# Shaping a nanobody against a GSKIP domain-containing protein

Covering a greasy protein surface is favorable, but burying a charge without a partner is costly. The largely helical site on this GSKIP domain-containing protein from Brachycera poses both problems, since its leucine, methionine and aromatic side chains lie among acidic and basic ones. All structures and mutation effects described here are inferred from computer predictions, not measured.

Target: MENNVNIHPQDEEIIDWRDEAIAIINDVKPHVSEVFISEKLESNNFHIFLNLRTLENRKCCVKVSGSGFQIAGEEYDTTDALTENPEDVFETPYALLTTISEGYVQSFASKLAERMNALA

Starting nanobody: QVQLQESGGGLVQAGGSLRLSCAASGTTVSINLVGWYRQAPGKERELVASILLLSGTNYADSVKGRFTISRDNAKNTVYLQMNSLKPEDTAVYYCAVLDLSSWRIADLEDYWGQGTQVTVSS

Backbone model:
């Protein structure tokens, strides 16, 4: 009988994915046309889905989980593009968006420049 | 913890050149978000030159064409080459690095060197 001397199940933090999704949305929102939580796709203790429209007017659905960020669909509220390939998972929303939106890269870069100027 | 050390300042005649260095030590930094700032007595600090990974290099209008910012990732060092120096370039020059390890602009941390004096005599 193995005791849980060092790590207990109750020591693990349960992630509120709606709260995490709201934080991600606030960070990403200035750099995309729209982003919001999918209300048609179920969230649970392990993941949540975001619908996103890039500045180029591309739509997608993004799965957000402890593993990271993954394109789930090429339209809102879809999961038909979802794979189990770990190479399709990005560590950050920046990494994902950089691959699909040049406008995101330029908008994010503009915000970095503003921050650099504000140090003056 | 990141520590920045500027060097290369000093006294130089108008029209001369100096090369400033900013060496990062301690924890390895990504020098993808780096700037040179200057502050003359009685004036506000101003951004002189910057390297931004996504935007490339940028310069204040007052130094464009005369100053060049560059980096050497192997040495963890940023440079400011200053040519055709004018008395108006007299200031304390500071390097600063922004750490974007969290990918969030709201969580950026700035690190500063102590400054190096540049004095341009006429």
């Amino acid at each position: 009988m193995e005791n849980n001397v060092n790590i207990h199940p109750q020591d693990e933090e349960i992630i509120d994915w709606r709260d995490e999704a709201i934080a991600i949305i606030n960070d990403v929102k200035p750099h995309v046309s729209e982003v919001f939580i999918s209300e048609k796709l179920e969230s649970n203790n392990f993941h949540i889905f975001l619908n996103l429209r890039t500045l180029e007017n591309r739509k997608c659905c993004v799965k957000v989980s402890g593993s990271g960020f993954q394109i789930a669909g090429e339209e809102y509220d879809t999961t038909d593009a979802l794979t189990e390939n770990p190479e399709d998972v990005f560590e950050t929303p920046y990494a994902l968006l950089t691959t699909i939106s040049e406008g995101y890269v330029q908008s994010f870069a503009s915000k970095l420049a503003e921050r650099m100027n504000a140090l003056a | 913890q990141v520590q920045l050390q500027e060097s290369g300042g000093g006294l130089v005649q108008a029209g001369g050149s100096l090369r400033l260095s900013c060496a990062a030590s301690g924890t390895t930094v990504s020098i993808n978000l780096v700037g040179w700032y200057r502050q003359a007595p009685g004036k506000e600090r101003e951004l002189v030159a910057s390297i931004l990974l996504l935007s490339g290099t940028n310069y204040a209008d007052s130094v464009k064409g005369r100053f060049t910012i560059s980096r050497d990732n192997a040495k963890n060092t940023v440079y400011l080459q200053m040519n055709s120096l004018k008395p108006e370039d007299t200031a304390v020059y500071y390097c600063a690095v922004l750490d974007l390890s969290s990918w969030r602009i709201a969580d950026l941390e700035d690190y500063w060197g102590q400054g190096t004096q540049v004095t341009v005599s006429s």

Residues are numbered sequentially along each chain, not by an antibody convention. Mutations always belong to the binder, and each variant is compared with the parent, the best design so far.

## L33M and D110I

Predicted affinity after L33M and D110I falls far below the parent's. Leu33 in CDR1 only grazes target Leu112 and Met116, while Asp110 in CDR3 lies against target Leu119. The variant has no reliable placement, and neither mutation can be blamed individually.

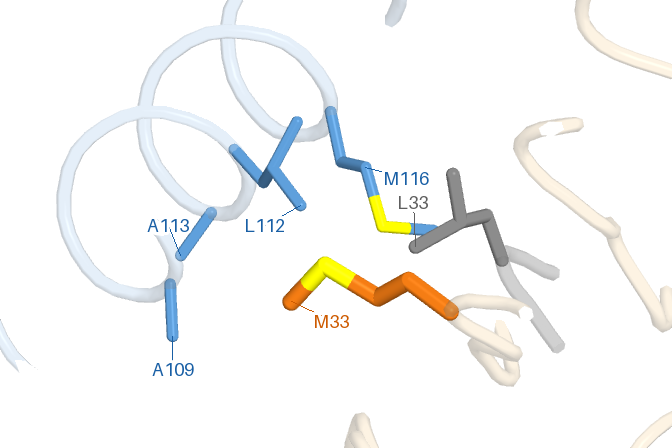
L33M near target Leu112 and Met116, with the old side chain gray, the new one orange and target residues blue. These views use one predicted model apiece and draw its polar contacts as dashes; the text goes by what most predictions agree on, which may be fewer bonds.

## L52P and L54K

The L52P/L54K variant shows reduced predicted binding. In the parent's CDR2, Leu52 covers target Ala113 and Met116, and Leu54 meets target Tyr94, Val105, Phe108 and Ala109. The new pose is uncertain, but proline may distort the loop, and lysine's charge may suit this nonpolar patch poorly.

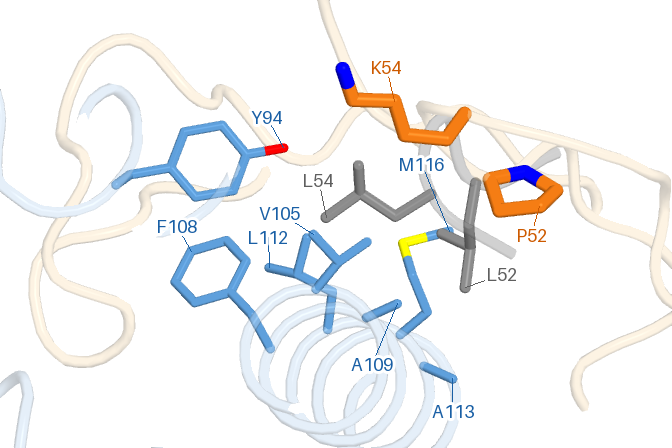
L52P and L54K with target Tyr94, Val105, Phe108, Ala113 and Met116.

## L108F

For L108F, the predicted binding outlook is negative. Leu108 in CDR3 rests against target Arg115 and hydrogen-bonds to it through the backbone. The variant gives no dependable pose to show how the larger ring sits.

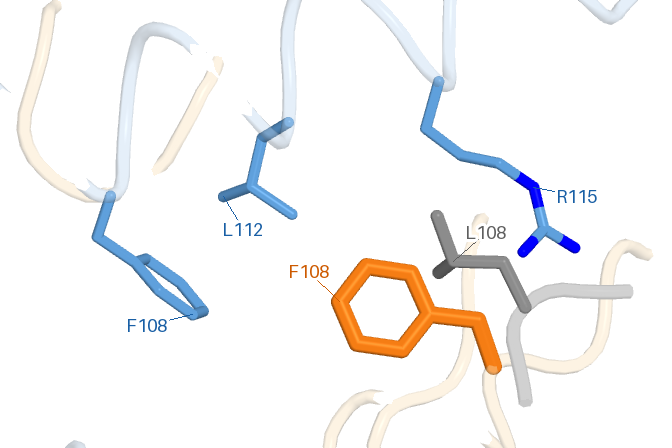
L108F with target Phe108, Leu112 and Arg115.

## V34M and D110Q

With V34M and D110Q, modelled affinity stands below the parent's. Val34 in CDR1 only brushes target Met116, and the variant's placement is unclear. Both replacements of Asp110, a neighbor of target Leu119, fare poorly, but each comes with a second mutation.

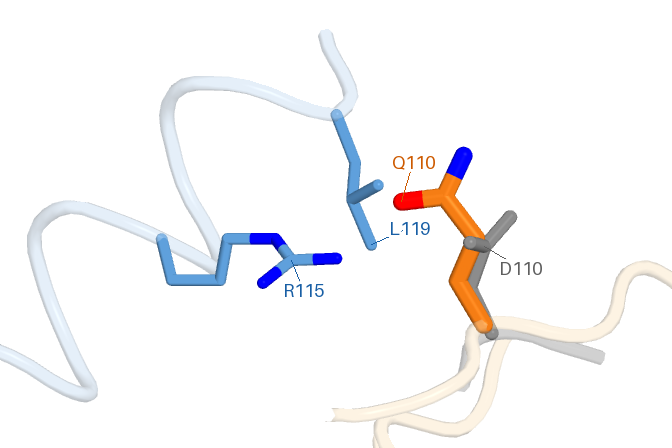
D110Q near target Arg115 and Leu119, with the variant laid onto the parent's pose.

## S102A

The S102A variant is predicted to bind less well. Ser102 in CDR3 has no lasting contact with the target and the new pose is unresolved, so contacts do not explain the loss.

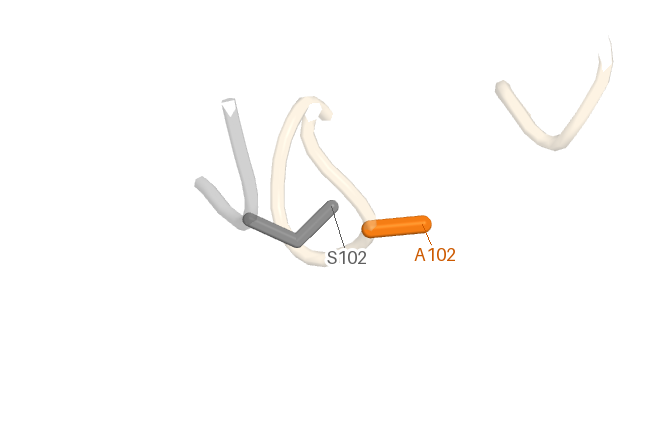
S102A, with no target residue close enough to draw.

## L53G

The computed outlook for L53G is unfavorable. Leu53 in CDR2 makes no consistent target contact, and the variant cannot be placed reliably. Glycine may simply loosen the loop.

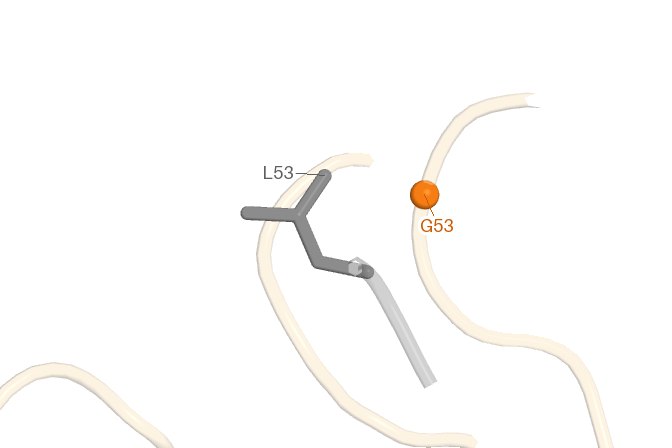
L53G, with no target residue within drawing range.

## L33A and S102A

Predicted affinity after L33A and S102A rises above the parent's, and both mutations are carried forward. The pose shifts: Ala33 settles against target Met116, and the Ala102 backbone hydrogen-bonds to target Tyr94. Binder Leu53 now reaches target Phe108, while binder Leu54 exchanges target Tyr94 and Ala109 for Thr98.

Because S102A alone is unfavorable, the gain depends on L33A, though L33A by itself is untested. A smaller side chain at 33 plausibly lets the binder seat differently.

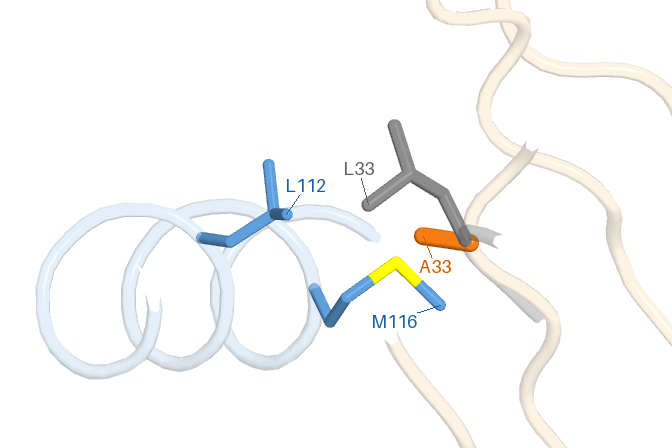
L33A beside target Leu112 and Met116, with the old binder laid onto the new pose.

## A102I and R104N

The A102I/R104N variant shows weaker modelled binding. Position 102 loses its backbone bond to target Tyr94, while position 104 trades contact with target Ala23 for a hydrogen bond to Asp27. Between them, binder Trp103 leaves target Trp17 and Val64. Either mutation could be disturbing this stretch of CDR3.

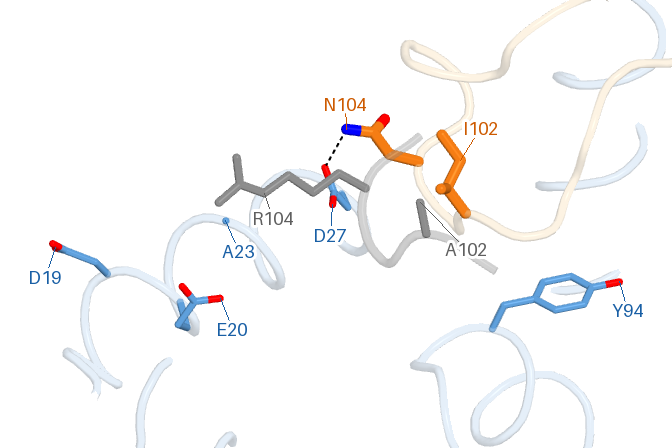
A102I and R104N with target Ala23, Asp27 and Tyr94.

## L52E

For L52E, the predicted outlook is negative. Leu52 now touches target Ala109 and Leu112, but glutamate keeps only Leu112, and binder Leu53 loses target Phe108. The likely cost is a carboxylate pressed against a nonpolar helix face.

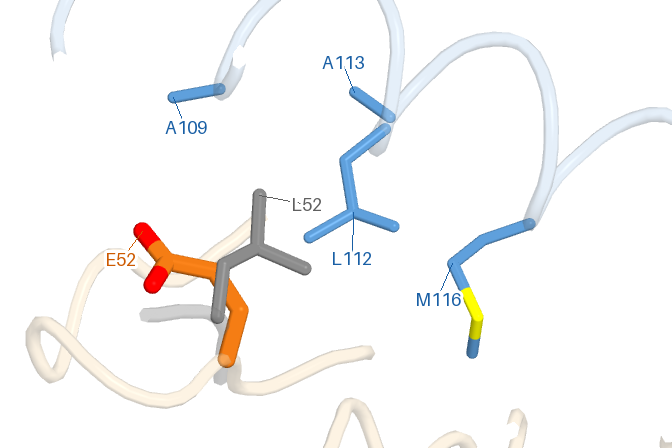
L52E with target Ala109, Leu112, Ala113 and Met116.

## L53G in the Ala33/Ala102 parent

Computed affinity after L53G stands below the parent's. In this pose Leu53 covers target Phe108 and Leu112, and glycine gives up both. Since the mutation also hurts when Leu53 has no steady partner, the leucine may support the loop as well as bury surface.

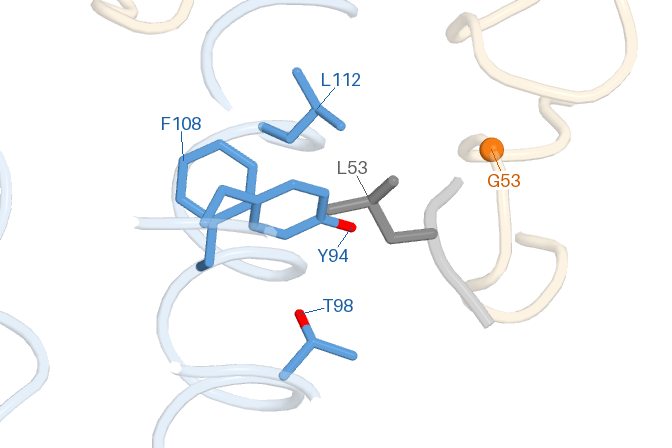
L53G with target Tyr94, Phe108 and Leu112.

## S101Q

The S101Q variant shows reduced predicted binding. Ser101 in CDR3 merely skims target Thr92, and glutamine finds no stable partner. Binder Trp103, however, loses target Trp17, Val64 and Phe69, which suggests an indirect effect through loop shape.

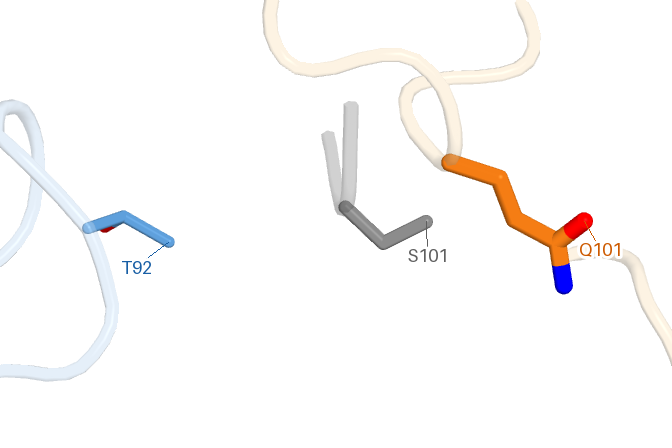
S101Q near target Thr92.

## L53R

The modelled outlook for L53R is strongly negative. Arginine abandons the leucine's contacts with target Phe108 and Leu112 and only grazes Tyr94. Binder Trp103 also loses several contacts. A bulky cation appears to suit this hydrophobic patch even less than an empty space does.

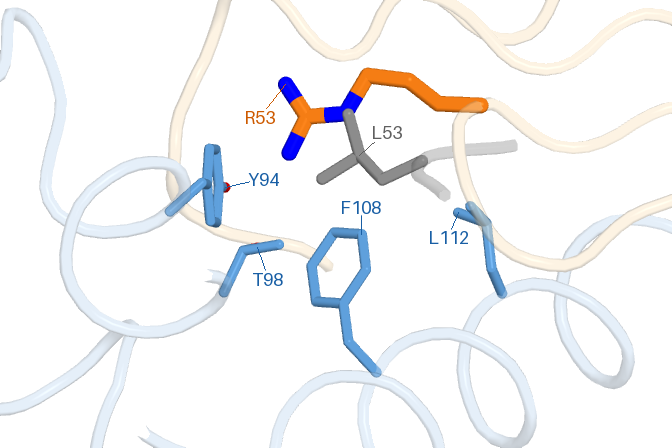
L53R with target Tyr94, Phe108 and Leu112.

## R104W

Predicted affinity after R104W drops below the parent's. Arg104 lies against target Ala23, whereas tryptophan makes only glancing contact with Glu20, Ile24 and Asp27. Binder Trp103 and Ile105 both lose backbone bonds to target Tyr94, so the large ring probably displaces the loop.

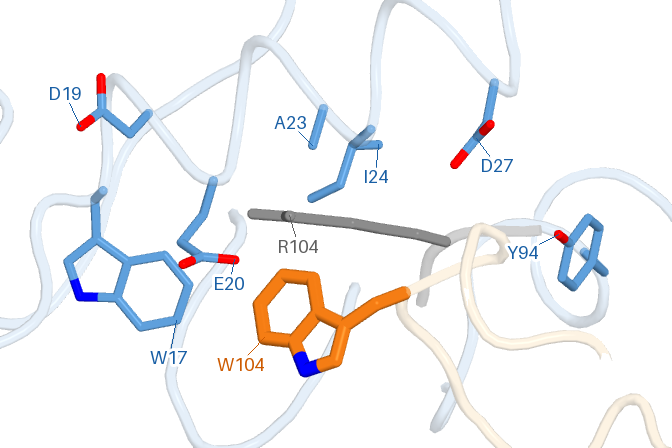
R104W with target Glu20, Ala23, Ile24, Asp27 and Tyr94.

## L108D

The L108D variant shows essentially unchanged predicted binding, and the parent is retained. Aspartate replaces the backbone bond to target Arg115 with a salt bridge, while binder Trp103 loses target Trp17 and Val64. The ion pair may only offset such losses and the cost of shedding water.

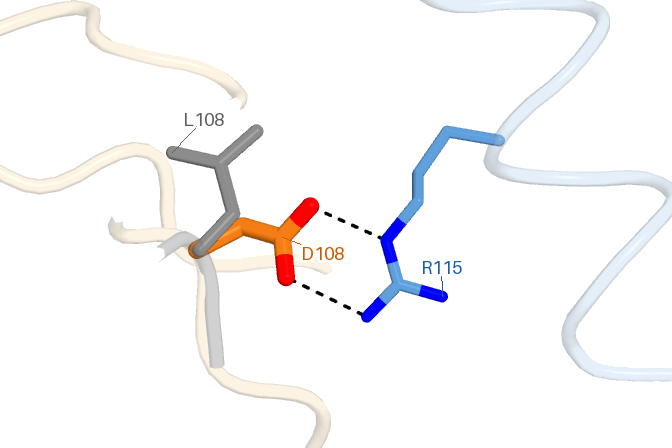
L108D beside target Arg115, with the old binder laid onto the new pose.

## L108F in the Ala33/Ala102 parent

For L108F, the computed outlook is positive, and this variant becomes the parent. The new phenylalanine keeps the backbone bond to target Arg115 and adds contacts with target Tyr94 and the target's own Phe108. Binder Arg104 also gains a salt bridge to target Asp27.

The same mutation is unfavorable in the starting design. The shifted pose presumably brings these aromatic partners within reach, so a mutation's value depends on its background.

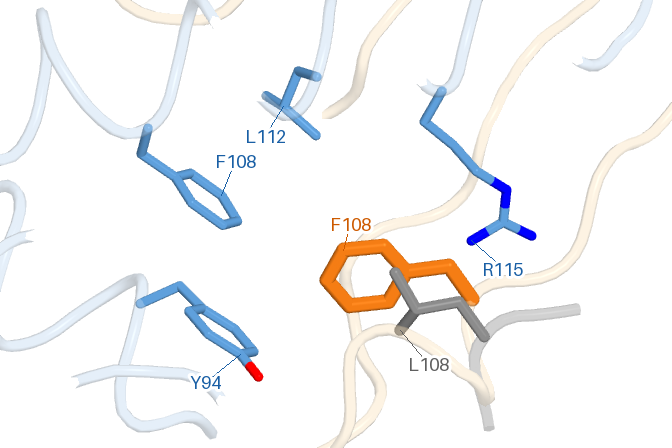
L108F with target Tyr94, Phe108, Leu112 and Arg115.

## R104H

Modelled affinity after R104H stands about level with the parent's, so arginine stays. Histidine keeps contact with target Ala23 and swaps the Asp27 salt bridge for a hydrogen bond to target Glu20. This acidic edge seems to accept either polar partner.

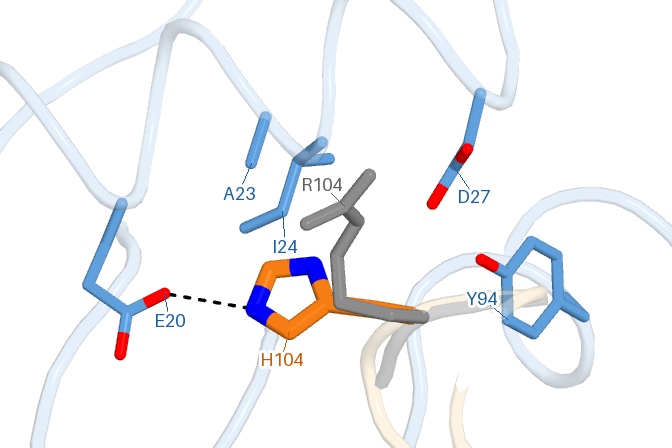
R104H with target Glu20, Ala23 and Asp27.

## V29F

The V29F variant shows improved predicted binding and is kept. Neither valine nor phenylalanine at this CDR1 position touches the target consistently, so contacts do not account for the gain. An effect on loop conformation is possible.

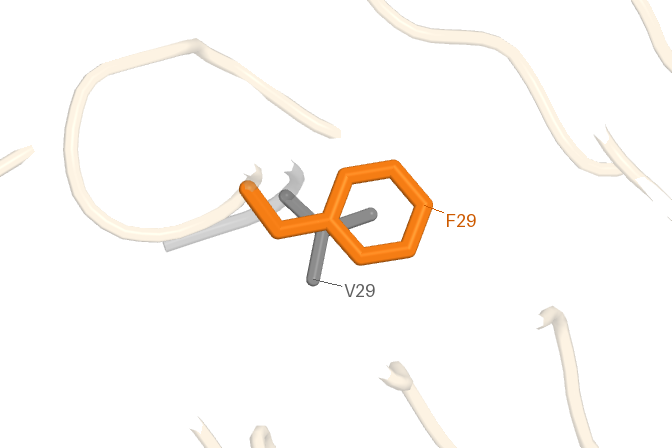
V29F, with no target residue near enough to draw.

## The final design

The best design carries V29F, L33A, S102A and L108F. It is predicted to bind far better than the starting nanobody, with moderate confidence in the modelled interface.

Final nanobody: QVQLQESGGGLVQAGGSLRLSCAASGTTFSINAVGWYRQAPGKERELVASILLLSGTNYADSVKGRFTISRDNAKNTVYLQMNSLKPEDTAVYYCAVLDLSAWRIADFEDYWGQGTQVTVSS

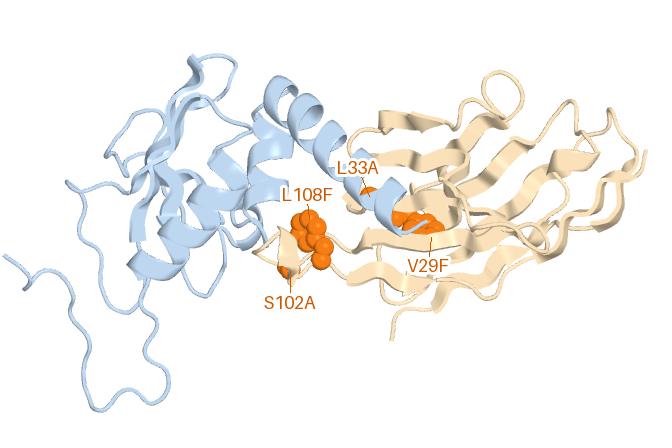
The final complex, with the target pale blue, the binder pale orange and side chains that differ from the start as orange spheres.

## What this target wants from a binder

The predictions favor hydrophobic coverage of the target helix running from Val105 to Leu119. Leucines at binder positions 52 to 54 suit one end. At the other, framework Tyr37, Leu47 and Trp112 gather around target Met116 and Leu119, although these three are never varied. Alanines at binder positions 33 and 102 are favored as a pair.

In CDR3, Trp103 reaches target Trp17, Val64 and Phe69, and the Ile105 backbone bonds to target Asp27, Tyr94 and Arg115. In this pose, binder position 108 favors phenylalanine against the target's aromatic rings, while position 104 accepts arginine or histidine beside its acids. Phenylalanine is also preferred at binder position 29, for reasons that remain unclear.

The predictions disfavor charges in the CDR2 leucine patch, glycine at 53, glutamine at 101 and tryptophan at 104. They also caution that a mutation judged in one pose may behave differently in another.